# Designing a minibinder against archaeal ribosomal protein eL30

A phenylalanine, set between a proline and a valine in a surface loop, marks the binding site studied here on archaeal large ribosomal subunit protein eL30. The starting design is a helical minibinder of 67 residues. Every structure and effect on binding described below comes from a predictive model, not from laboratory testing.

Target sequence: MNLDKSIRSAVDSGNVVLGTKETLNRVMTGDAKYIVVAENCEENAKEDLRRYAEISGLDVQEYNGSSVELGEVCGKPFVVSMLAVLEGADSKSEKPGKK

Starting binder sequence: PSKKEQVRFYHSELLKEYGKLAGGKLEEFDRLSDEMLEFVLENIVDGDDPKLVVKENFEIIMRMIFQ

Predicted complex (target, then binder):
Amino acid sequence: MNLDKSIRSAVDSGNVVLGTKETLNRVMTGDAKYIVVAENCEENAKEDLRRYAEISGLDVQEYNGSSVELGEVCGKPFVVSMLAVLEGADSKSEKPGKK
Amino acid sequence: PSKKEQVRFYHSELLKEYGKLAGGKLEEFDRLSDEMLEFVLENIVDGDDPKLVVKENFEIIMRMIFQ
């Protein structure tokens, strides 16, 4: 499944947070599986994300497209400059590295 | 004015302009534009250009309602 489909599937299942502020908050809590950033994300926000993701050890995927295209992929009526894909909502507690 | 005040201003201005184009889809347009405003206000950062952000989002809305 390509990145676009993975993102849309996560959005449809409610396993994302959208937007710079929500994403940065979620990175700090460690709930996120990985982060997606649009090519034209504002530079200060990108720097903040890189700093937080480095501290949290999270993977940052650079989306091959603008924030307009990323918002379209999400099916949302707004530009999305960054988003966090979350761990699944079922059961939780299982650490990925355990299995 | 603050970034949030600028967002509200440009949202109001562009709502009028794009709303003229919504035609029979005005209800859907209004709903989507409200969702967009709420999102932008929650997520706008200092480096964002409020006018550009709002305009781009209205263009997305137009594609959604006319596709």

Binder helices 2 and 3 lie against the target's K76, P77, F78 and V79. Helix 2 also reaches the target stretch from L18 to E22, while helix 3 meets the target's V68 and E72. Substitutions always refer to the binder, and each mutant is built on and compared with the current lead, initially the starting design.

## 1. F39I+V45L+N57Y

Binder F39, on helix 2, rests against target L18, G19 and F78. Loop residue V45 has no stable contact, while N57, on helix 3, touches target F78 and hydrogen-bonds to the V79 backbone. The predicted consequence is greatly weakened binding. The model cannot place this mutant confidently. Removing one aromatic ring and inserting another may both disturb the fit around target F78.

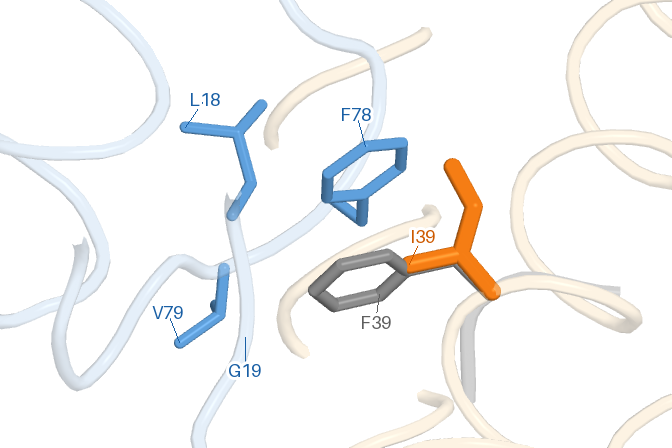
F39I near target L18, G19, F78 and V79, overlaid on the earlier pose, with the old side chain gray, the new orange and target residues blue. In every panel, a dashed line is a polar contact in that particular model; the text counts only contacts that most of the models share.

## 2. M36I+N57Q+M64L

The binder's methionines flank target P77, with M36 also touching F78 and M64 touching K76; binder N57 bonds to the target's V79 backbone. These substitutions give a worse predicted binder. No reliable pose emerges. Branched side chains may follow the loop less well than flexible methionines, or glutamine may overshoot its backbone partner.

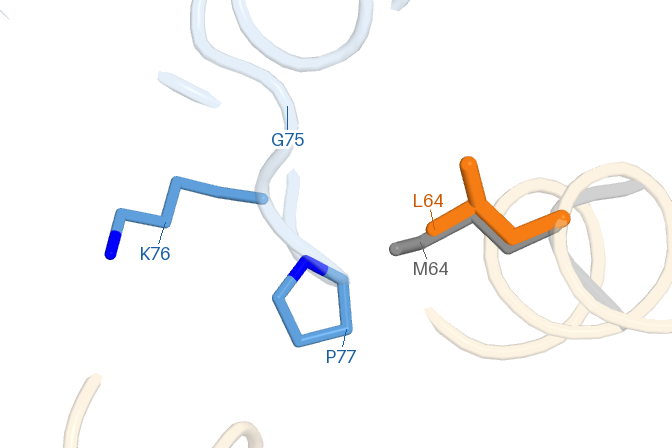
M64L overlaid on the earlier pose, near target G75, K76 and P77.

## 3. E42A+R63V

Binder E42, on helix 2, lies near the like-charged target E22, and binder R63, on helix 3, forms a salt bridge with target E72. Judged against the current lead, the modelled hold is neither firmer nor looser. Alanine now touches target E22, while valine makes no lasting contact. Relief of repulsion may offset the lost bridge. Neither substitution is kept.

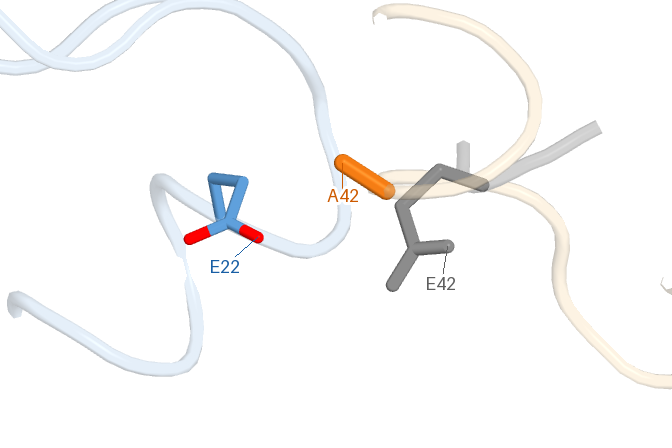
E42A beside target E22.

## 4. L32R+E56Q+M64A

Binder L32, on helix 2, touches target P77; on helix 3, E56 touches target V79 and M64 covers K76 and P77. Carrying these substitutions, the binder is expected to attach less firmly. Its position becomes uncertain. Alanine plausibly leaves the proline underpacked, although the other changes could contribute.

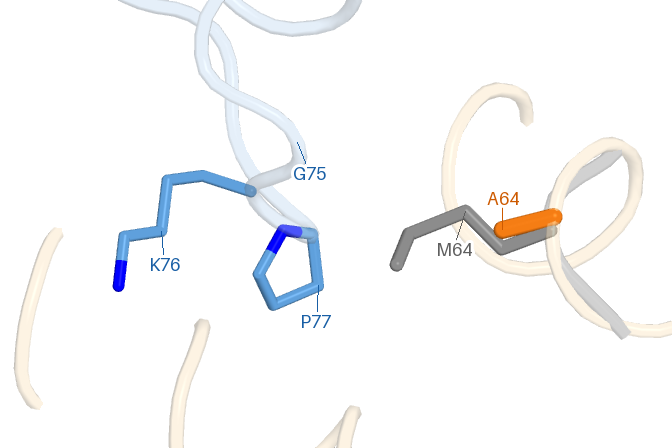
M64A overlaid on the earlier pose, near target G75, K76 and P77.

## 5. E35I+N43D+I61M

On helix 2, binder E35 pairs with target K76 and touches P77 and F78, while N43 meets target G19 and bonds to the K21 backbone. Binder I61, on helix 3, contacts target P77. The computed consequence is preserved binding, and the lead stays unchanged. The salt bridge goes, but aspartate adds a bond to the target's T20 backbone, binder I44 and V45 engage target K21, and methionine still reaches P77. Gains and losses appear to balance.

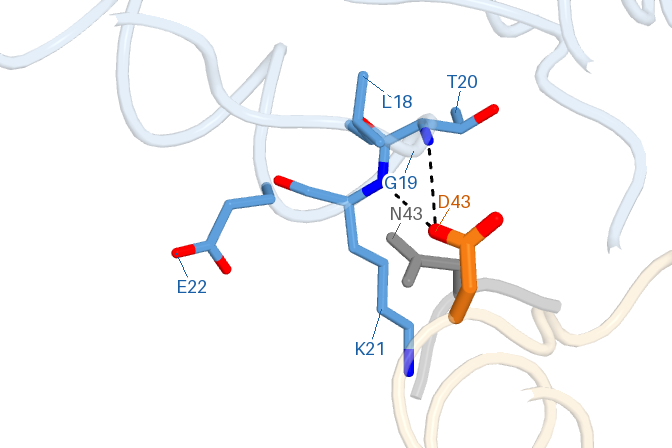
N43D beside target L18 through E22.

## 6. L32V+D48L

Binder L32 leans on target P77, whereas loop residue D48 has no regular partner. This pair makes a worse predicted binder. With no dependable pose, the cause is unclear, though valine favors helices less than leucine does, and D48L puts a greasy group in a probably exposed loop.

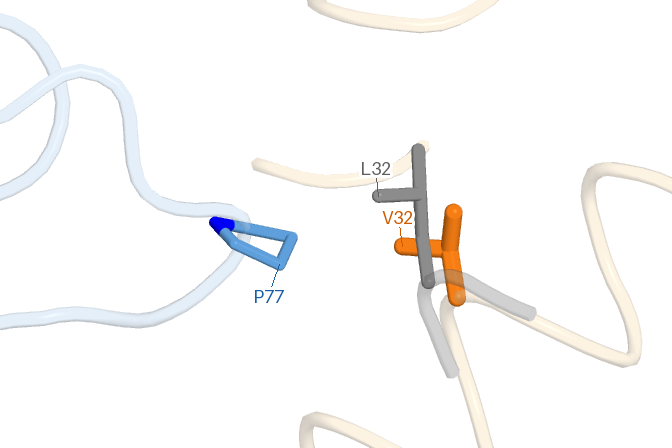
L32V beside target P77.

## 7. N57S+R63K

Binder N57 contacts target F78 and the V79 backbone, and binder R63 both lies against and pairs with target E72. Relative to the current lead, the predicted hold is much firmer, and both substitutions are carried forward. Serine retains the backbone bond and lysine the salt bridge. Binder I60 gains target E72 and V45 gains target K21, although binder E35 loses target K76 and F78. Smaller side chains may let helix 3 settle closer, but neither substitution can be credited alone.

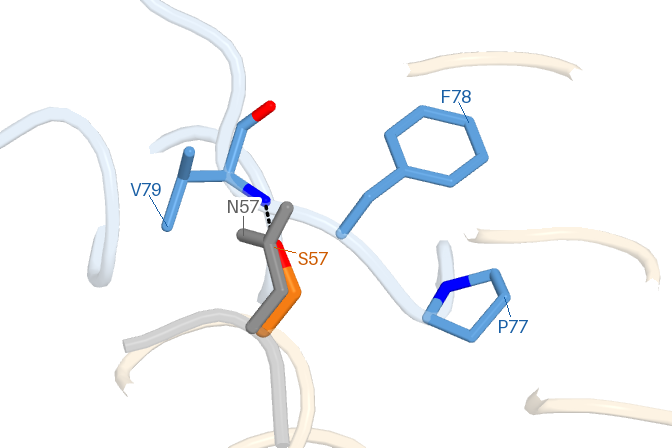
N57S beside target P77, F78 and V79.

## 8. F39L+V53A

Binder F39 spans target L18, G19 and F78, while V53, on helix 3, only grazes target V79. With these substitutions, the binder is predicted to attach far less firmly. Alanine still grazes V79, but leucine reaches only F78. Binder N43 also loses its bond to target K21, and M64 its contact with target K76. The phenyl ring seems necessary to bridge the two target segments.

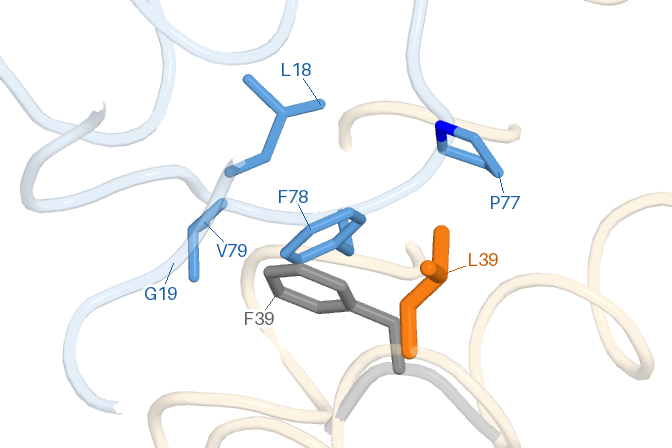
F39L near target L18, G19, P77, F78 and V79.

## 9. F39Y+N43M

Next to the bridging F39, binder N43 touches target G19 and bonds to the K21 and E22 backbone. The modelled consequence is weakened binding. Tyrosine keeps target F78 and bonds to the G19 backbone but loses L18, while methionine merely rests on target E22. Binder V45 also leaves target T20. The new hydroxyl bond apparently cannot repay the lost packing and backbone bonds.

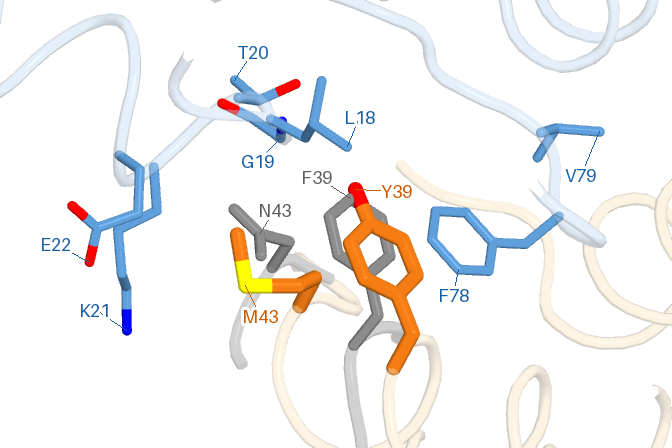
F39Y+N43M near target L18 through E22, F78 and V79.

## 10. L32A+S57L

Binder L32 contacts target P77, and S57 sits against target F78 while bonding to the V79 backbone. The result is a far worse predicted binder. No trustworthy pose is found. Leucine is bulkier than serine and cannot make its side-chain hydrogen bond, which makes S57L a likely cause, though L32A may contribute.

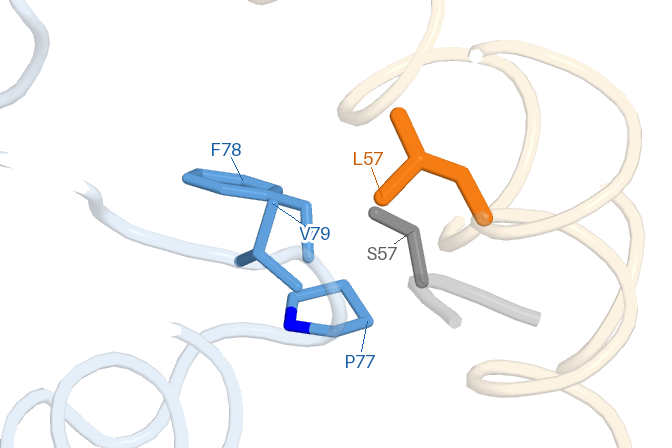
S57L beside target P77, F78 and V79.

## 11. E42Y+E56V+I61Y

In the current lead, binder E42 brushes target K21, E56 touches target V68, and I61 meets target P77. Against that lead, this mutant's computed hold is much looser. Its placement is unresolved, so the contacts offer no explanation, although tyrosine may be too large for the space beside the proline.

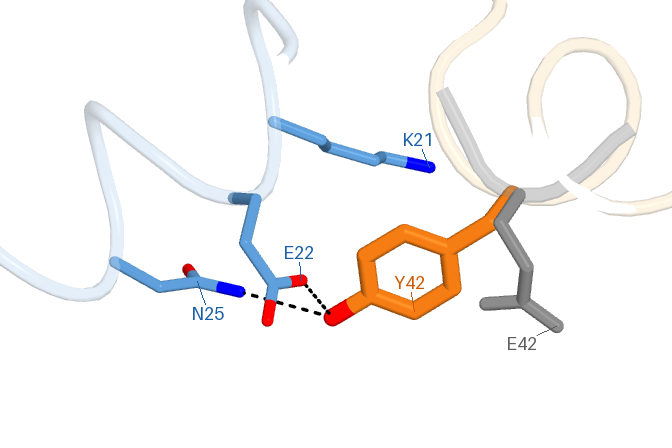
E42Y near target K21, E22 and N25.

## 12. L15K+D48E

Binder L15, on helix 1, has no consistent target contact, and loop residue D48 barely reaches the target's E42. Carrying both substitutions, the binder is expected to attach more firmly, and the mutant becomes the current lead. Lysine stays off the interface, glutamate lightly touches target E42 and S81, and binder V45 gains target E42. These small shifts do not clearly explain the improvement.

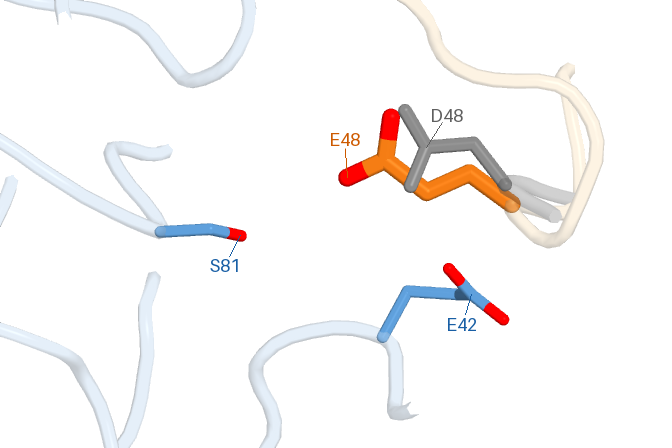
D48E near target E42 and S81.

## 13. V45E+E48D

Binder V45 lies against target T20, K21 and E42, while binder E48 skims target E42 and S81. The predicted consequence is weakened binding. The new glutamate touches only T20, aspartate loses steady contact, and binder N43 loses target G19 and its bonds to T20 and K21. A negative charge near the target's E42 may push the loop away, although reversing D48E could also matter.

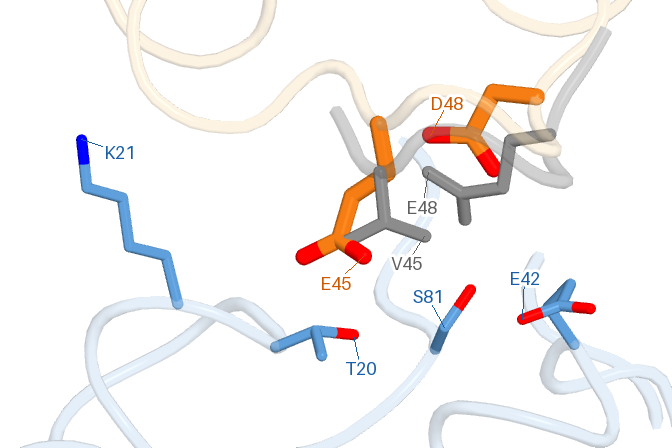
V45E+E48D near target T20, K21, E42 and S81.

## 14. E35L+F39I+N43S

Along helix 2, binder E35 touches target P77 and F78, F39 links target L18 and G19 to F78, and N43 bonds to the target backbone from T20 to E22. Together, the substitutions yield a much worse predicted binder. The model settles on no convincing pose. As with earlier replacements of F39, losing its ring is a plausible cause, perhaps compounded by serine's short reach.

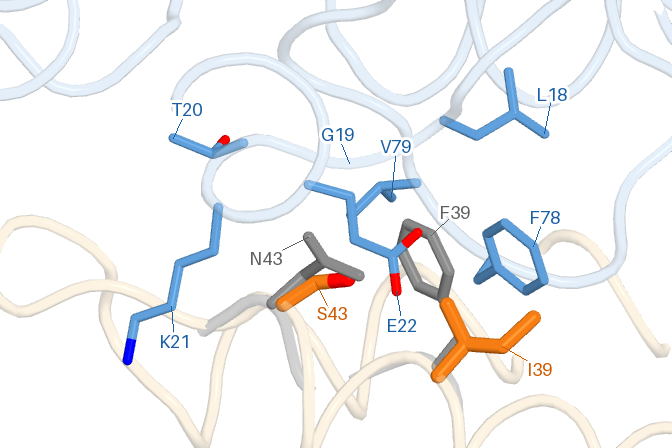
N43S+F39I overlaid on the earlier pose, near target L18 through E22, F78 and V79.

## 15. L32D+V45T+E56Q

Binder L32 contacts target P77, V45 rests on target T20, K21 and E42, and E56 meets target V68. Compared with the current lead, the modelled hold is firmer, and all three substitutions are retained. Aspartate and glutamine keep their predecessors' contacts, so position 32 need not be hydrophobic. Threonine preserves valine's shape and its contacts with T20 and K21 while hydrogen-bonding to target E42. That bond is an appealing explanation, though V45T is not tested alone.

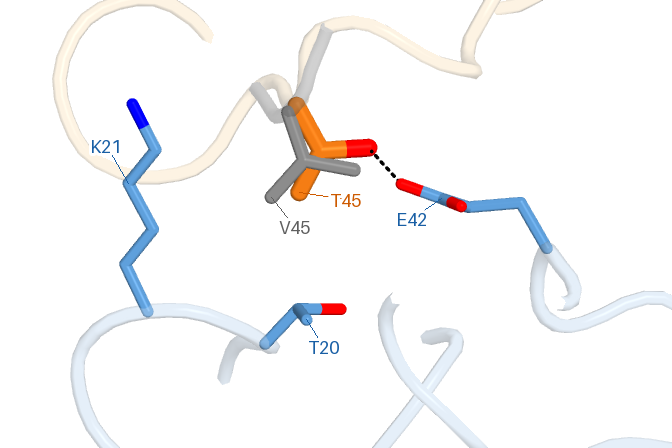
V45T beside target T20, K21 and E42.

## 16. S57M+I60Y

Binder S57 bonds to the target's V79 backbone, and I60, on helix 3, nestles among target V68, E72, P77, F78 and V79. So substituted, the binder is predicted to attach much less firmly. No confident arrangement remains. Both replacements are larger and probably crowd the center of the interface.

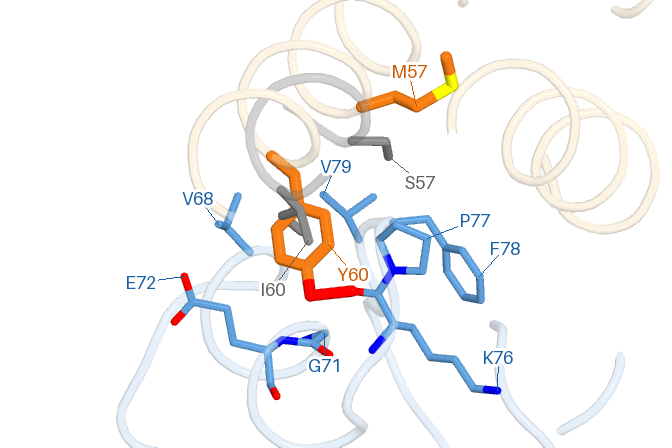
I60Y+S57M near target V68, G71, E72 and K76 through V79.

## 17. G47I+I61M

Binder loop residue G47 bonds through its backbone to target E42, and binder I61 touches target P77. The computed consequence is severely weakened binding. Methionine keeps P77, but position 47 disengages. Binder N43, I44 and T45 lose contacts with target E22, K21 and T20, respectively, and binder E48 lies near the like-charged target E42. Binder E35 regains its salt bridge to target K76 and D46 meets target T20, evidently without compensating. Since I61M is tolerated in mutant 5, the likelier cause is a loop shape that needs glycine.

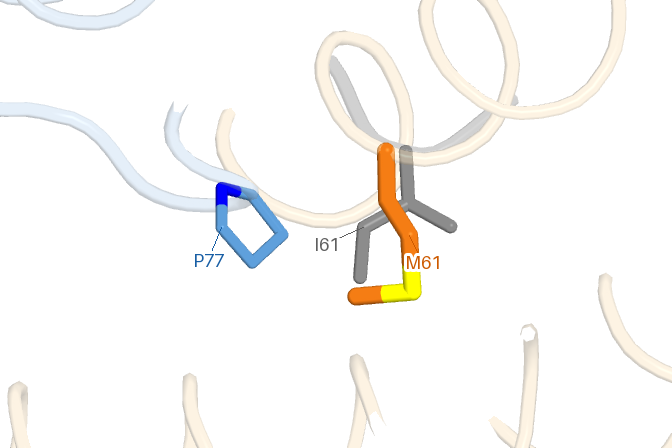
I61M beside target P77.

## 18. E35N+G47V+K63E

Binder E35 touches target P77 and F78, G47 bonds to target E42, and K63 pairs with target E72. This combination gives a far worse predicted binder. Positions 35 and 47 lose stable contact, and the new glutamate faces a like charge in E72. Binder D46 gains a bond to target T20, but N43 and I44 lose theirs to target E22 and K21. Charge reversal and loop distortion probably both contribute.

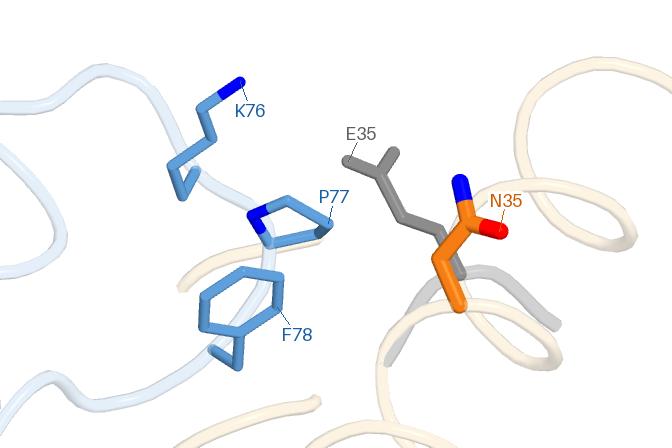
E35N near target K76, P77 and F78.

## The final design and what the target favors

The best design is mutant 15, which carries L15K+L32D+V45T+D48E+E56Q+N57S+R63K. It has a confidently modelled interface and is predicted to bind far better than the starting design.

Final binder sequence: PSKKEQVRFYHSELKKEYGKLAGGKLEEFDRDSDEMLEFVLENITDGEDPKLVVKQSFEIIMKMIFQ

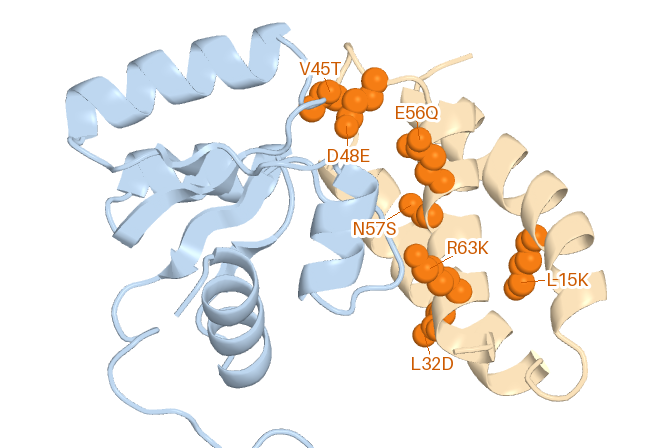
The final complex, with the target pale blue, the binder pale orange and side chains that differ from the start as orange spheres.

Because the substitutions come in groups, preferences at single positions are inferences. The predictions favor a nonpolar cradle for target P77 and F78, formed by binder M36, I60, I61 and M64, with phenylalanine at 39 bridging to target L18 and G19. They also favor polar groups that meet the target backbone: a small serine at binder position 57 for V79, and asparagine at 43 for T20 through E22, where aspartate appears tolerated.

Around this center, the preferred binder has threonine at 45 and glycine at 47, both bonding to target E42, and lysine at 63 opposite target E72. Edge positions 32 and 56 accept polar residues. The predictions argue against replacing F39, adding bulk at 57 or 60, putting a branched residue at 47, and placing negative charge at 45 or 63, where it would face a target glutamate.